Mutating a minibinder against a Uup C-terminal domain protein

The target is a bacterial ABC transporter Uup C-terminal domain-containing protein.

Target sequence: MLDNERLTRRGLLAEKEQRLRQLESSMQGDIHAVRLALEPFAPLHEIRPDQAAAQAVELAGKHAEYMGLREEIAALKRALGMAGN

Starting binder, the first parent: MRRLTPEERRERREIVMQVLREMFEYAEEKAEREGDGRPRLIESLVGIAGRVIRELAEALGLPEDAERFEREARRVMRSLA

Folding the sequences together gives this model.
Amino acid sequence: MLDNERLTRRGLLAEKEQRLRQLESSMQGDIHAVRLALEPFAPLHEIRPDQAAAQAVELAGKHAEYMGLREEIAALKRALGMAGN
Amino acid sequence: MRRLTPEERRERREIVMQVLREMFEYAEEKAEREGDGRPRLIESLVGIAGRVIRELAEALGLPEDAERFEREARRVMRSLA
């Protein structure tokens, strides 16, 4: 691997790892929001089906991005000789 | 929680189904905008919608329906494939 290519990949890895941490934090917030929108339930009129549905779908979108990003990070680590770290 | 009347059970089932229908509408819009990432999005939708709908049914006092609702939610999201 050329030195410039290695530096570029290490920069991209750091950028993607930062994005992963940001996404994890955002997803934890969405999980909390979904649970609040679905909590309980003595008075049914307080349930917000549209809000709960929207928040769950947003969470699914973030989860899909999270899973894809993990695969990209693993691939970068393999290219840099960091496999298993 | 006291036992639910048949009418209360029907109302709670309708709430679960309303949430699922609205999830599908949002999911359809999101999937329409997705390019190469559509299969991964659908996989995540199937898992998360199934879990959310099952948990909602249980929280609404319908544990005997929860597995059937989860299967329906999964089937509905797979139809976006």

All structures and binding outcomes here are computed predictions, not measurements.

Q: Binder Val19 touches target Pro49, and binder Met23 touches target Ala53. Could valine 19 to tryptophan plus methionine 23 to leucine tighten the predicted hold?

A: No, the predicted hold is looser, so the parent stays. Trp19 adds target Leu38 and Ala52, while Leu23 keeps target Ala53. The ring may be too bulky, or losing methionine may cost more than the ring adds.

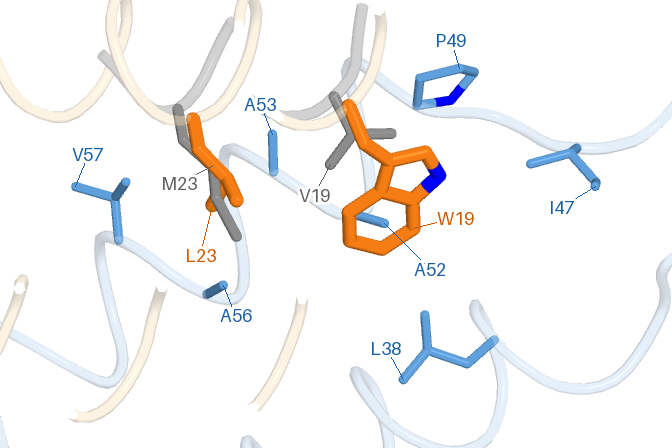
Valine 19 to tryptophan and methionine 23 to leucine, with old side chains gray, new ones orange, and target residues, including Leu38, Pro49 and Ala53, blue. Only one of the repeated predictions is pictured each time, with dashes for its possible hydrogen bonds; only those that persist from model to model count as bonds in the text.

Q: Binder Ile48 rests against target Leu59, Ala60 and His63; binder Ala59 has no regular partner. Is the variant with isoleucine 48 to glycine and alanine 59 to tyrosine expected to bind worse?

A: Yes, far worse in the model. Tyr59 reaches target Arg35, but Gly48 only grazes target Ala60, and other contacts shift. Glycine probably leaves a hole and loosens the helix.

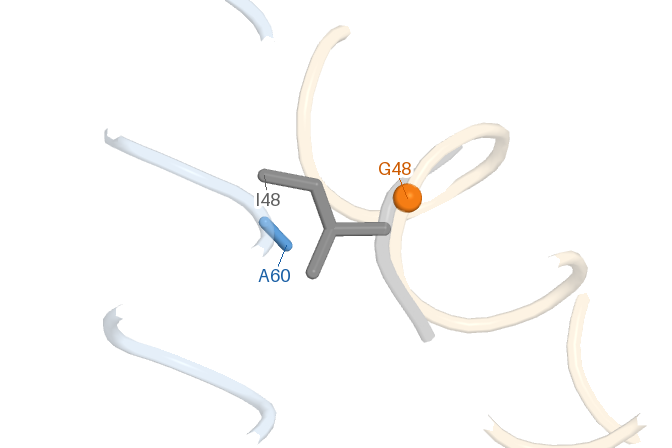
Isoleucine 48 to glycine beside target Ala60, with the old binder overlaid on the new pose.

Q: Binder Arg40 forms a salt bridge with target Glu71, and binder Ser44 hydrogen-bonds to the target's His63 and Ala64 backbone. Hypothetically, would arginine 40 to glycine plus serine 44 to lysine make binding worse or better?

A: Far worse, by prediction. No reliable bound arrangement emerges. Glycine cannot make the salt bridge, and lysine is probably too long for serine's niche.

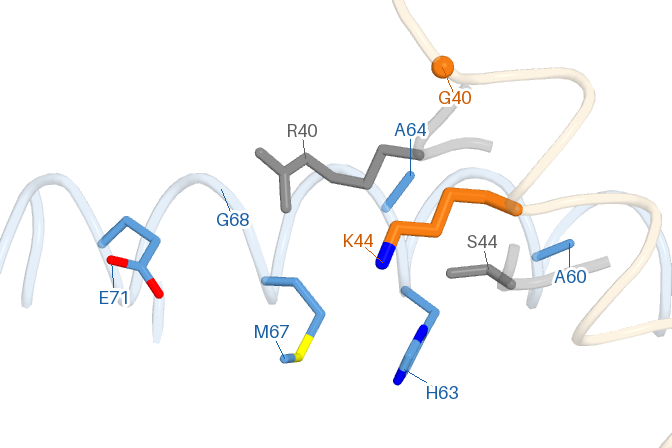
Arginine 40 to glycine and serine 44 to lysine near target His63, Ala64 and Glu71.

Q: Binder Ile15 contacts target Leu44, and binder Leu41 brushes target Ala60, Gly61 and Ala64. Could isoleucine 15 to threonine plus leucine 41 to glutamine tighten the modelled hold?

A: No, the modelled hold is much looser, and the binder's placement is uncertain. Both mutations bring polar groups toward nonpolar surface, which probably repays them poorly for shedding water.

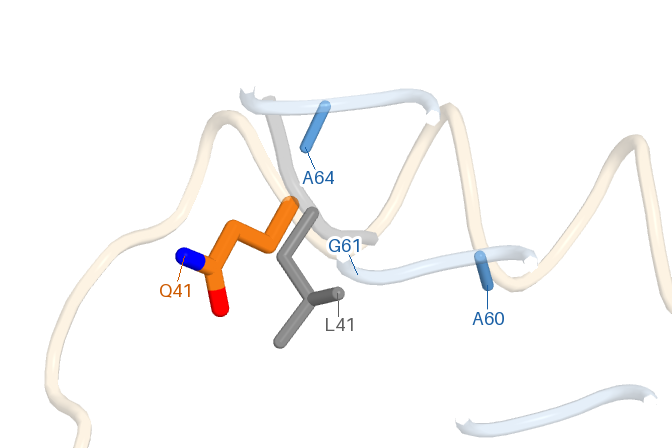
Leucine 41 to glutamine near target Ala60, Gly61 and Ala64.

Q: Binder Gln18 lies against target Pro49, while binder Leu41 skims the patch around target Gly61. Are glutamine 18 to glycine and leucine 41 to asparagine expected to worsen binding?

A: Yes, predicted binding is far worse, with no dependable docking. A second polar replacement suggests that Leu41 matters despite its light contact, though neither variant isolates it.

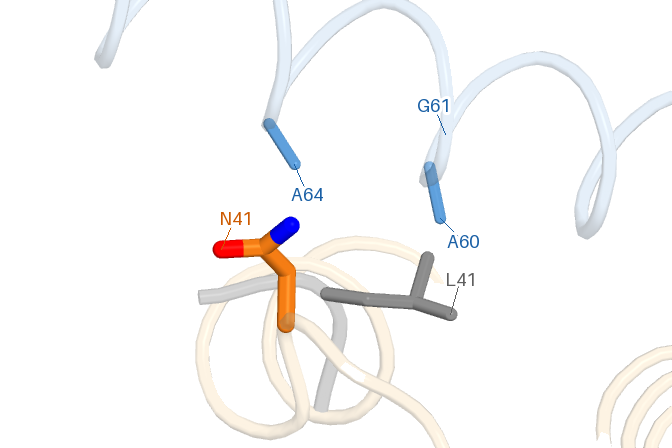
Leucine 41 to asparagine near target Ala60, Gly61 and Ala64.

Q: Binder Arg40 pairs with target Glu71, and binder Ile48 covers target Leu59, Ala60 and His63. Hypothetically, would arginine 40 to glutamate plus isoleucine 48 to threonine be worse or better?

A: Far worse, with no clear modelled fit. Glutamate probably repels target Glu71, while threonine puts a hydroxyl on a greasy patch.

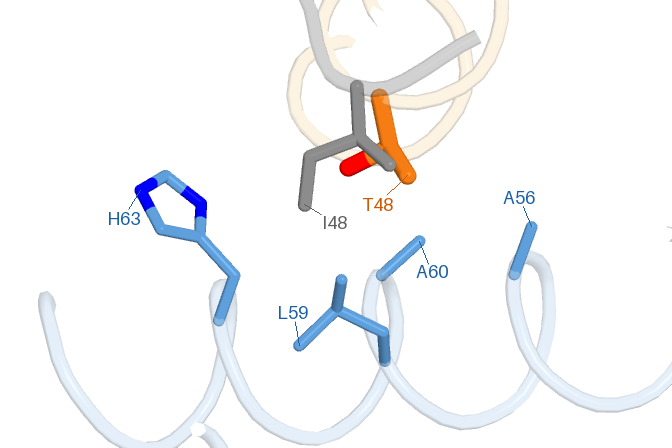
Isoleucine 48 to threonine near target Leu59, Ala60 and His63.

Q: Binder Ile15 meets target Leu44, and binder Leu45 meets target Val57 and Ala60. Could isoleucine 15 to leucine plus leucine 45 to methionine tighten the predicted hold?

A: No, a much looser hold is predicted. Leu15 shifts to target Ile47 and Pro49, while Met45 keeps the same partners. Losing target Leu44 may matter, but the contacts hardly explain so large a drop.

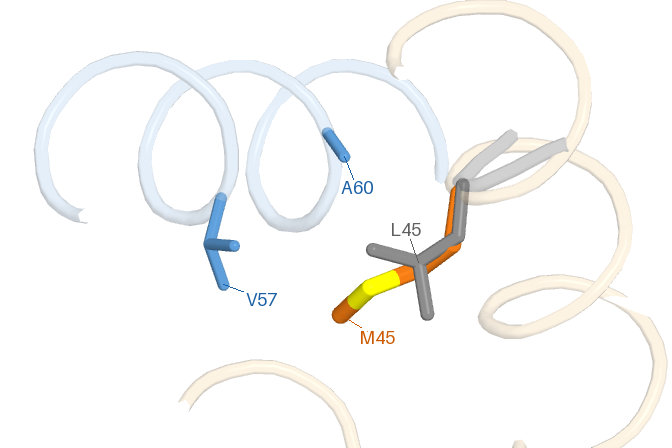
Leucine 45 to methionine beside target Val57 and Ala60.

Q: Binder Val52 touches target Val34, and binder Glu55 forms a salt bridge with target Arg35. Is the variant with valine 52 to methionine and glutamate 55 to leucine expected to bind worse?

A: Yes, computed binding is worse. Met52 adds target Ala56, but Leu55 finds no lasting partner. The lost charge pair probably outweighs the extra packing.

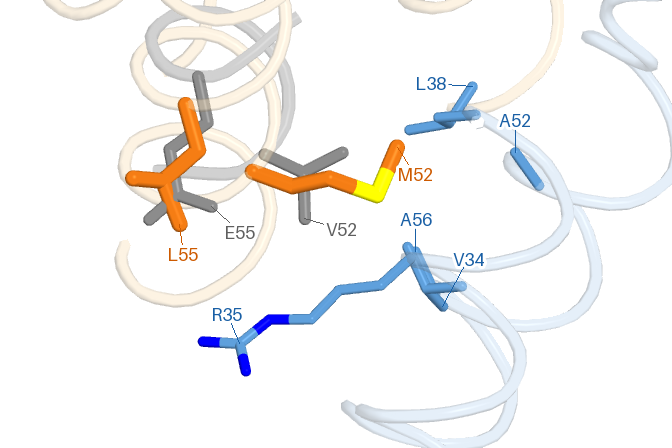
Valine 52 to methionine and glutamate 55 to leucine near target Val34, Arg35 and Ala56.

Q: Binder Arg12 grazes target Leu44, and binder Glu55 pairs with target Arg35. Hypothetically, would arginine 12 to methionine plus glutamate 55 to glutamine make binding worse or better?

A: Far worse in the prediction, which cannot place the binder reliably. Glutamine keeps glutamate's shape without its charge, again hinting at the salt bridge, though losing Arg12 may contribute.

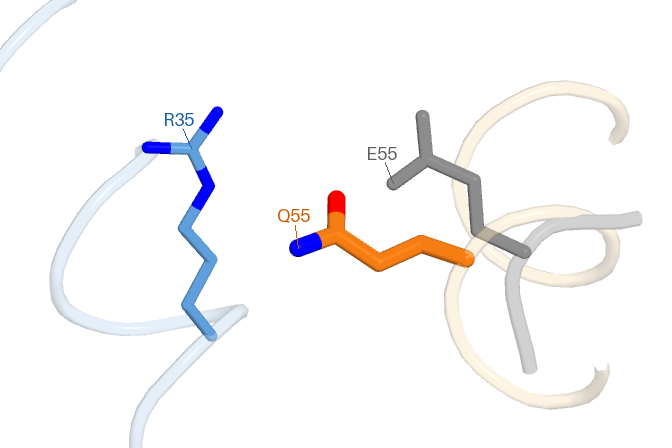
Glutamate 55 to glutamine beside target Arg35.

Q: Binder Tyr26 covers target Ala53, Ala54 and Val57; binder Ala31 makes no consistent contact. Could tyrosine 26 to phenylalanine plus alanine 31 to valine tighten the modelled hold?

A: No, the modelled hold stays similar, and the starting design remains the parent. Phe26 keeps the same partners, suggesting that the hydroxyl is dispensable.

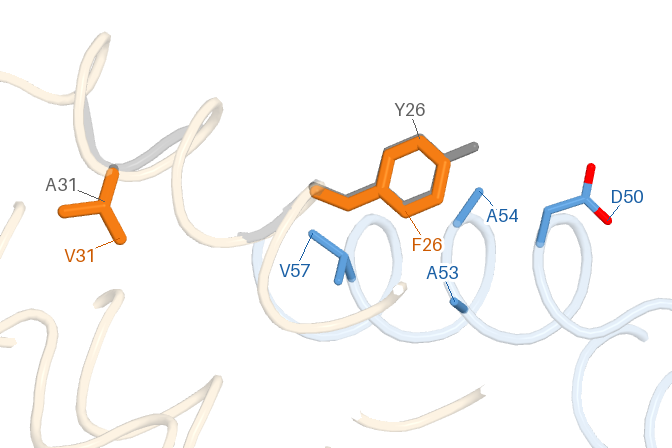
Tyrosine 26 to phenylalanine and alanine 31 to valine, with target Ala53, Ala54 and Val57.

Q: Binder Tyr26 sits on that same patch, and binder Ile48 on target Leu59, Ala60 and His63. Are tyrosine 26 to leucine and isoleucine 48 to valine expected to worsen binding?

A: No, predicted binding is better, and this variant becomes the parent. Leu26 keeps tyrosine's partners, and Val48 trades target His63 for target Ala56, which binder Met23 now also reaches. Binder Lys30 loses its salt bridge to target Glu58. Smaller nonpolar side chains may settle more easily against this alanine-rich helix, though neither mutation can be credited alone.

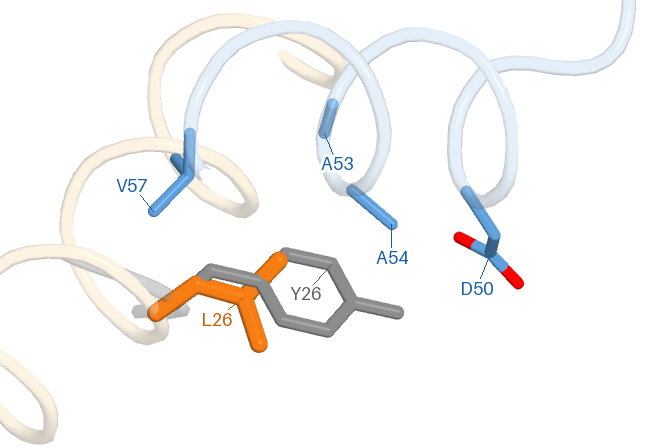
Tyrosine 26 to leucine near target Ala53, Ala54 and Val57.

Q: Binder Val19 touches target Pro49, and binder Leu56 touches target Leu38. Hypothetically, would valine 19 to leucine plus leucine 56 to alanine make binding worse or better?

A: Better, by prediction, so both mutations join the parent. Leu19 spans target Leu38, Pro49, Ala52 and Ala53. Binder Ala56 still meets target Leu38, while binder Val48 leaves target Ala56. Shrinking one side chain may make room for the other, room that tryptophan 19 did not get.

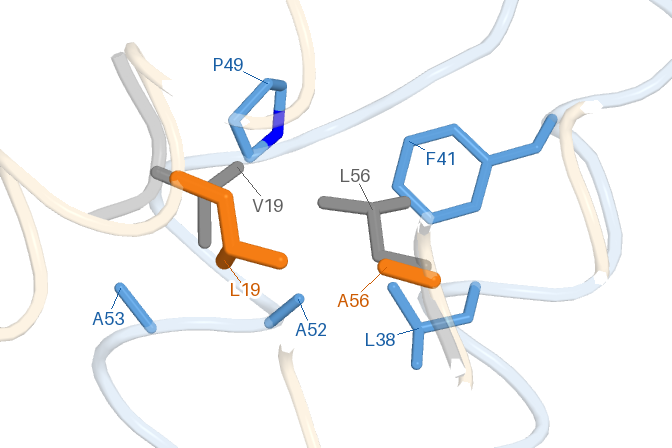
Valine 19 to leucine and leucine 56 to alanine near target Leu38, Pro49 and Ala52.

Q: Binder Glu25, in the first helix, and Asp36, in a loop, lack regular target partners. Could glutamate 25 to aspartate plus aspartate 36 to glutamate tighten the predicted hold?

A: No, the predicted hold is similar, and the parent stays. Both keep their charge and remain off the interface, which probably explains it.

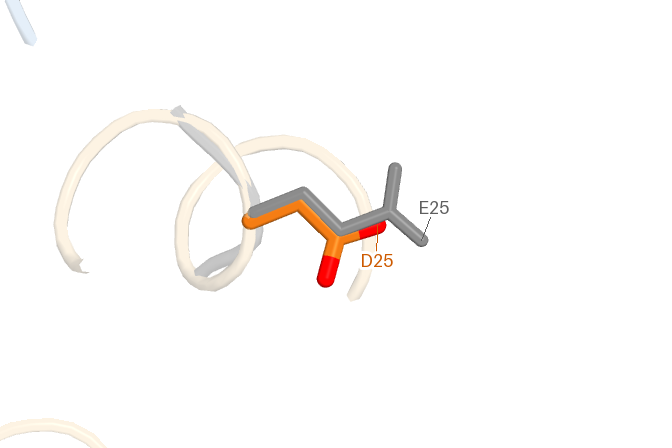
Glutamate 25 to aspartate, with no target residue close enough to draw.

Q: Binder Ile15 rests on target Leu44, and binder Leu60 brushes target Leu44 and Ile47. Is the variant with isoleucine 15 to phenylalanine and leucine 60 to glutamate expected to bind worse?

A: Yes, far worse, with no trustworthy modelled complex. This nonpolar corner may reject the larger ring, the charge, or both.

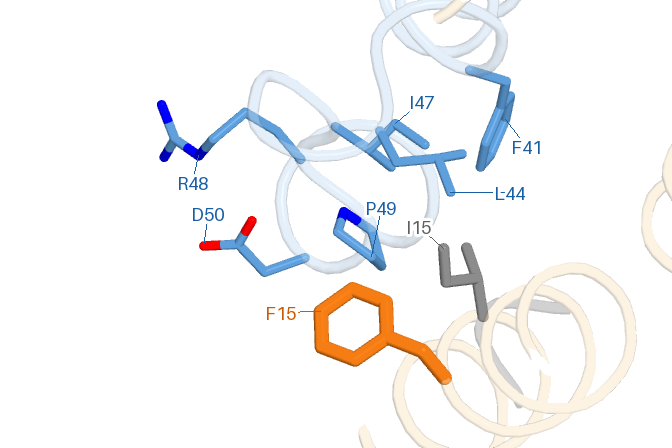
Isoleucine 15 to phenylalanine, overlaid on the parent's pose near target Leu44, Ile47 and Pro49.

Q: Binder Phe24 and Glu28 make no sustained target contact. Hypothetically, would phenylalanine 24 to valine plus glutamate 28 to lysine make binding worse or better?

A: Neither, by prediction, so the parent stays. Both remain off the interface. Binder Met23 gains target Val57 and binder Leu60 settles on target Ile47, without evident benefit.

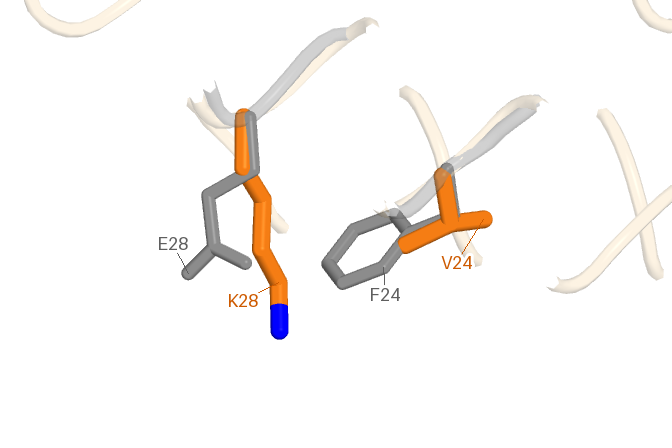
Phenylalanine 24 to valine and glutamate 28 to lysine, with no target residue close enough to draw.

Q: Binder Ala59 and Val76 also lack regular partners. Could alanine 59 to serine plus valine 76 to alanine tighten the computed hold?

A: No, the computed hold stays similar, and the parent is kept. Binder Met23 again gains target Val57. Ser59 skims target Leu38 and Pro40, probably too lightly to matter, and Ala76 remains uninvolved.

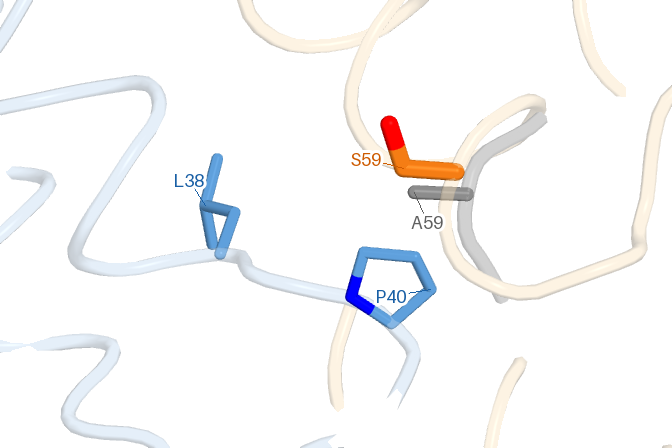
Alanine 59 to serine near target Leu38 and Pro40.

Q: Binder Lys30 now grazes target Val57 and Gly61, and binder Leu45 sits on target Ala60. Are lysine 30 to histidine and leucine 45 to tryptophan expected to worsen binding?

A: Yes, predicted binding is far worse, with no settled placement. Tryptophan probably wedges the closely packed helices apart, though histidine may contribute.

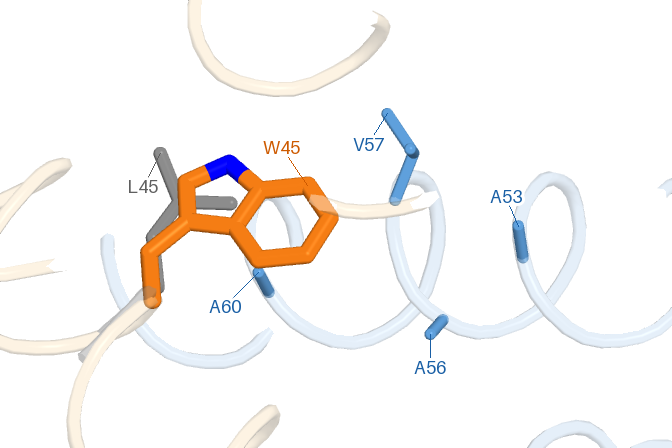
Leucine 45 to tryptophan near target Ala56, Val57 and Ala60.

The best design carries valine 19 to leucine, tyrosine 26 to leucine, isoleucine 48 to valine and leucine 56 to alanine. It is predicted to bind far better than the start.

Final sequence: MRRLTPEERRERREIVMQLLREMFELAEEKAEREGDGRPRLIESLVGVAGRVIREAAEALGLPEDAERFEREARRVMRSLA

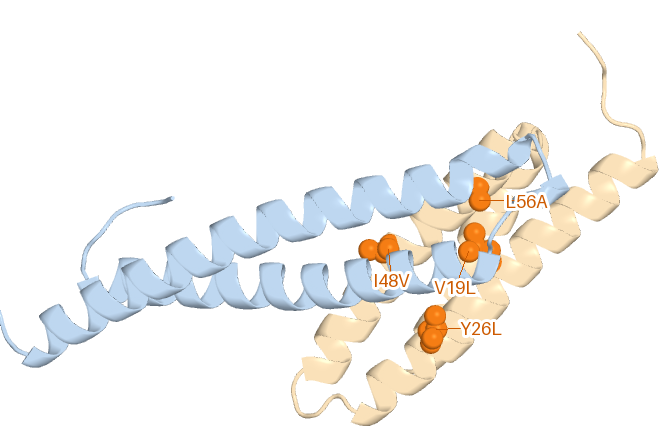
The final complex, with the target pale blue, the binder pale orange and the mutated side chains as orange spheres.

The predictions favor modestly sized nonpolar side chains along the target's alanine-rich helix. Binder Leu19, Met23 and Leu26 cover the target from Pro49 to Val57, and binder Leu45 and Val48 meet around target Ala60. Alongside, binder Ile15, Val52 and a small Ala56 rest on target Leu44, Val34 and Leu38, respectively.

They also favor keeping the polar anchors: a positive binder Arg40 for target Glu71, a negative binder Glu55 for target Arg35, and a small, hydrogen-bonding binder Ser44 for target His63 and Ala64.

Because mutations come in pairs, the warnings are tentative. On the binder, the predictions argue against tryptophan at 19 or 45, glycine or threonine at 48, polar residues at 41 or 60, and replacing Ile15 or the anchors. Changes away from the interface make little predicted difference.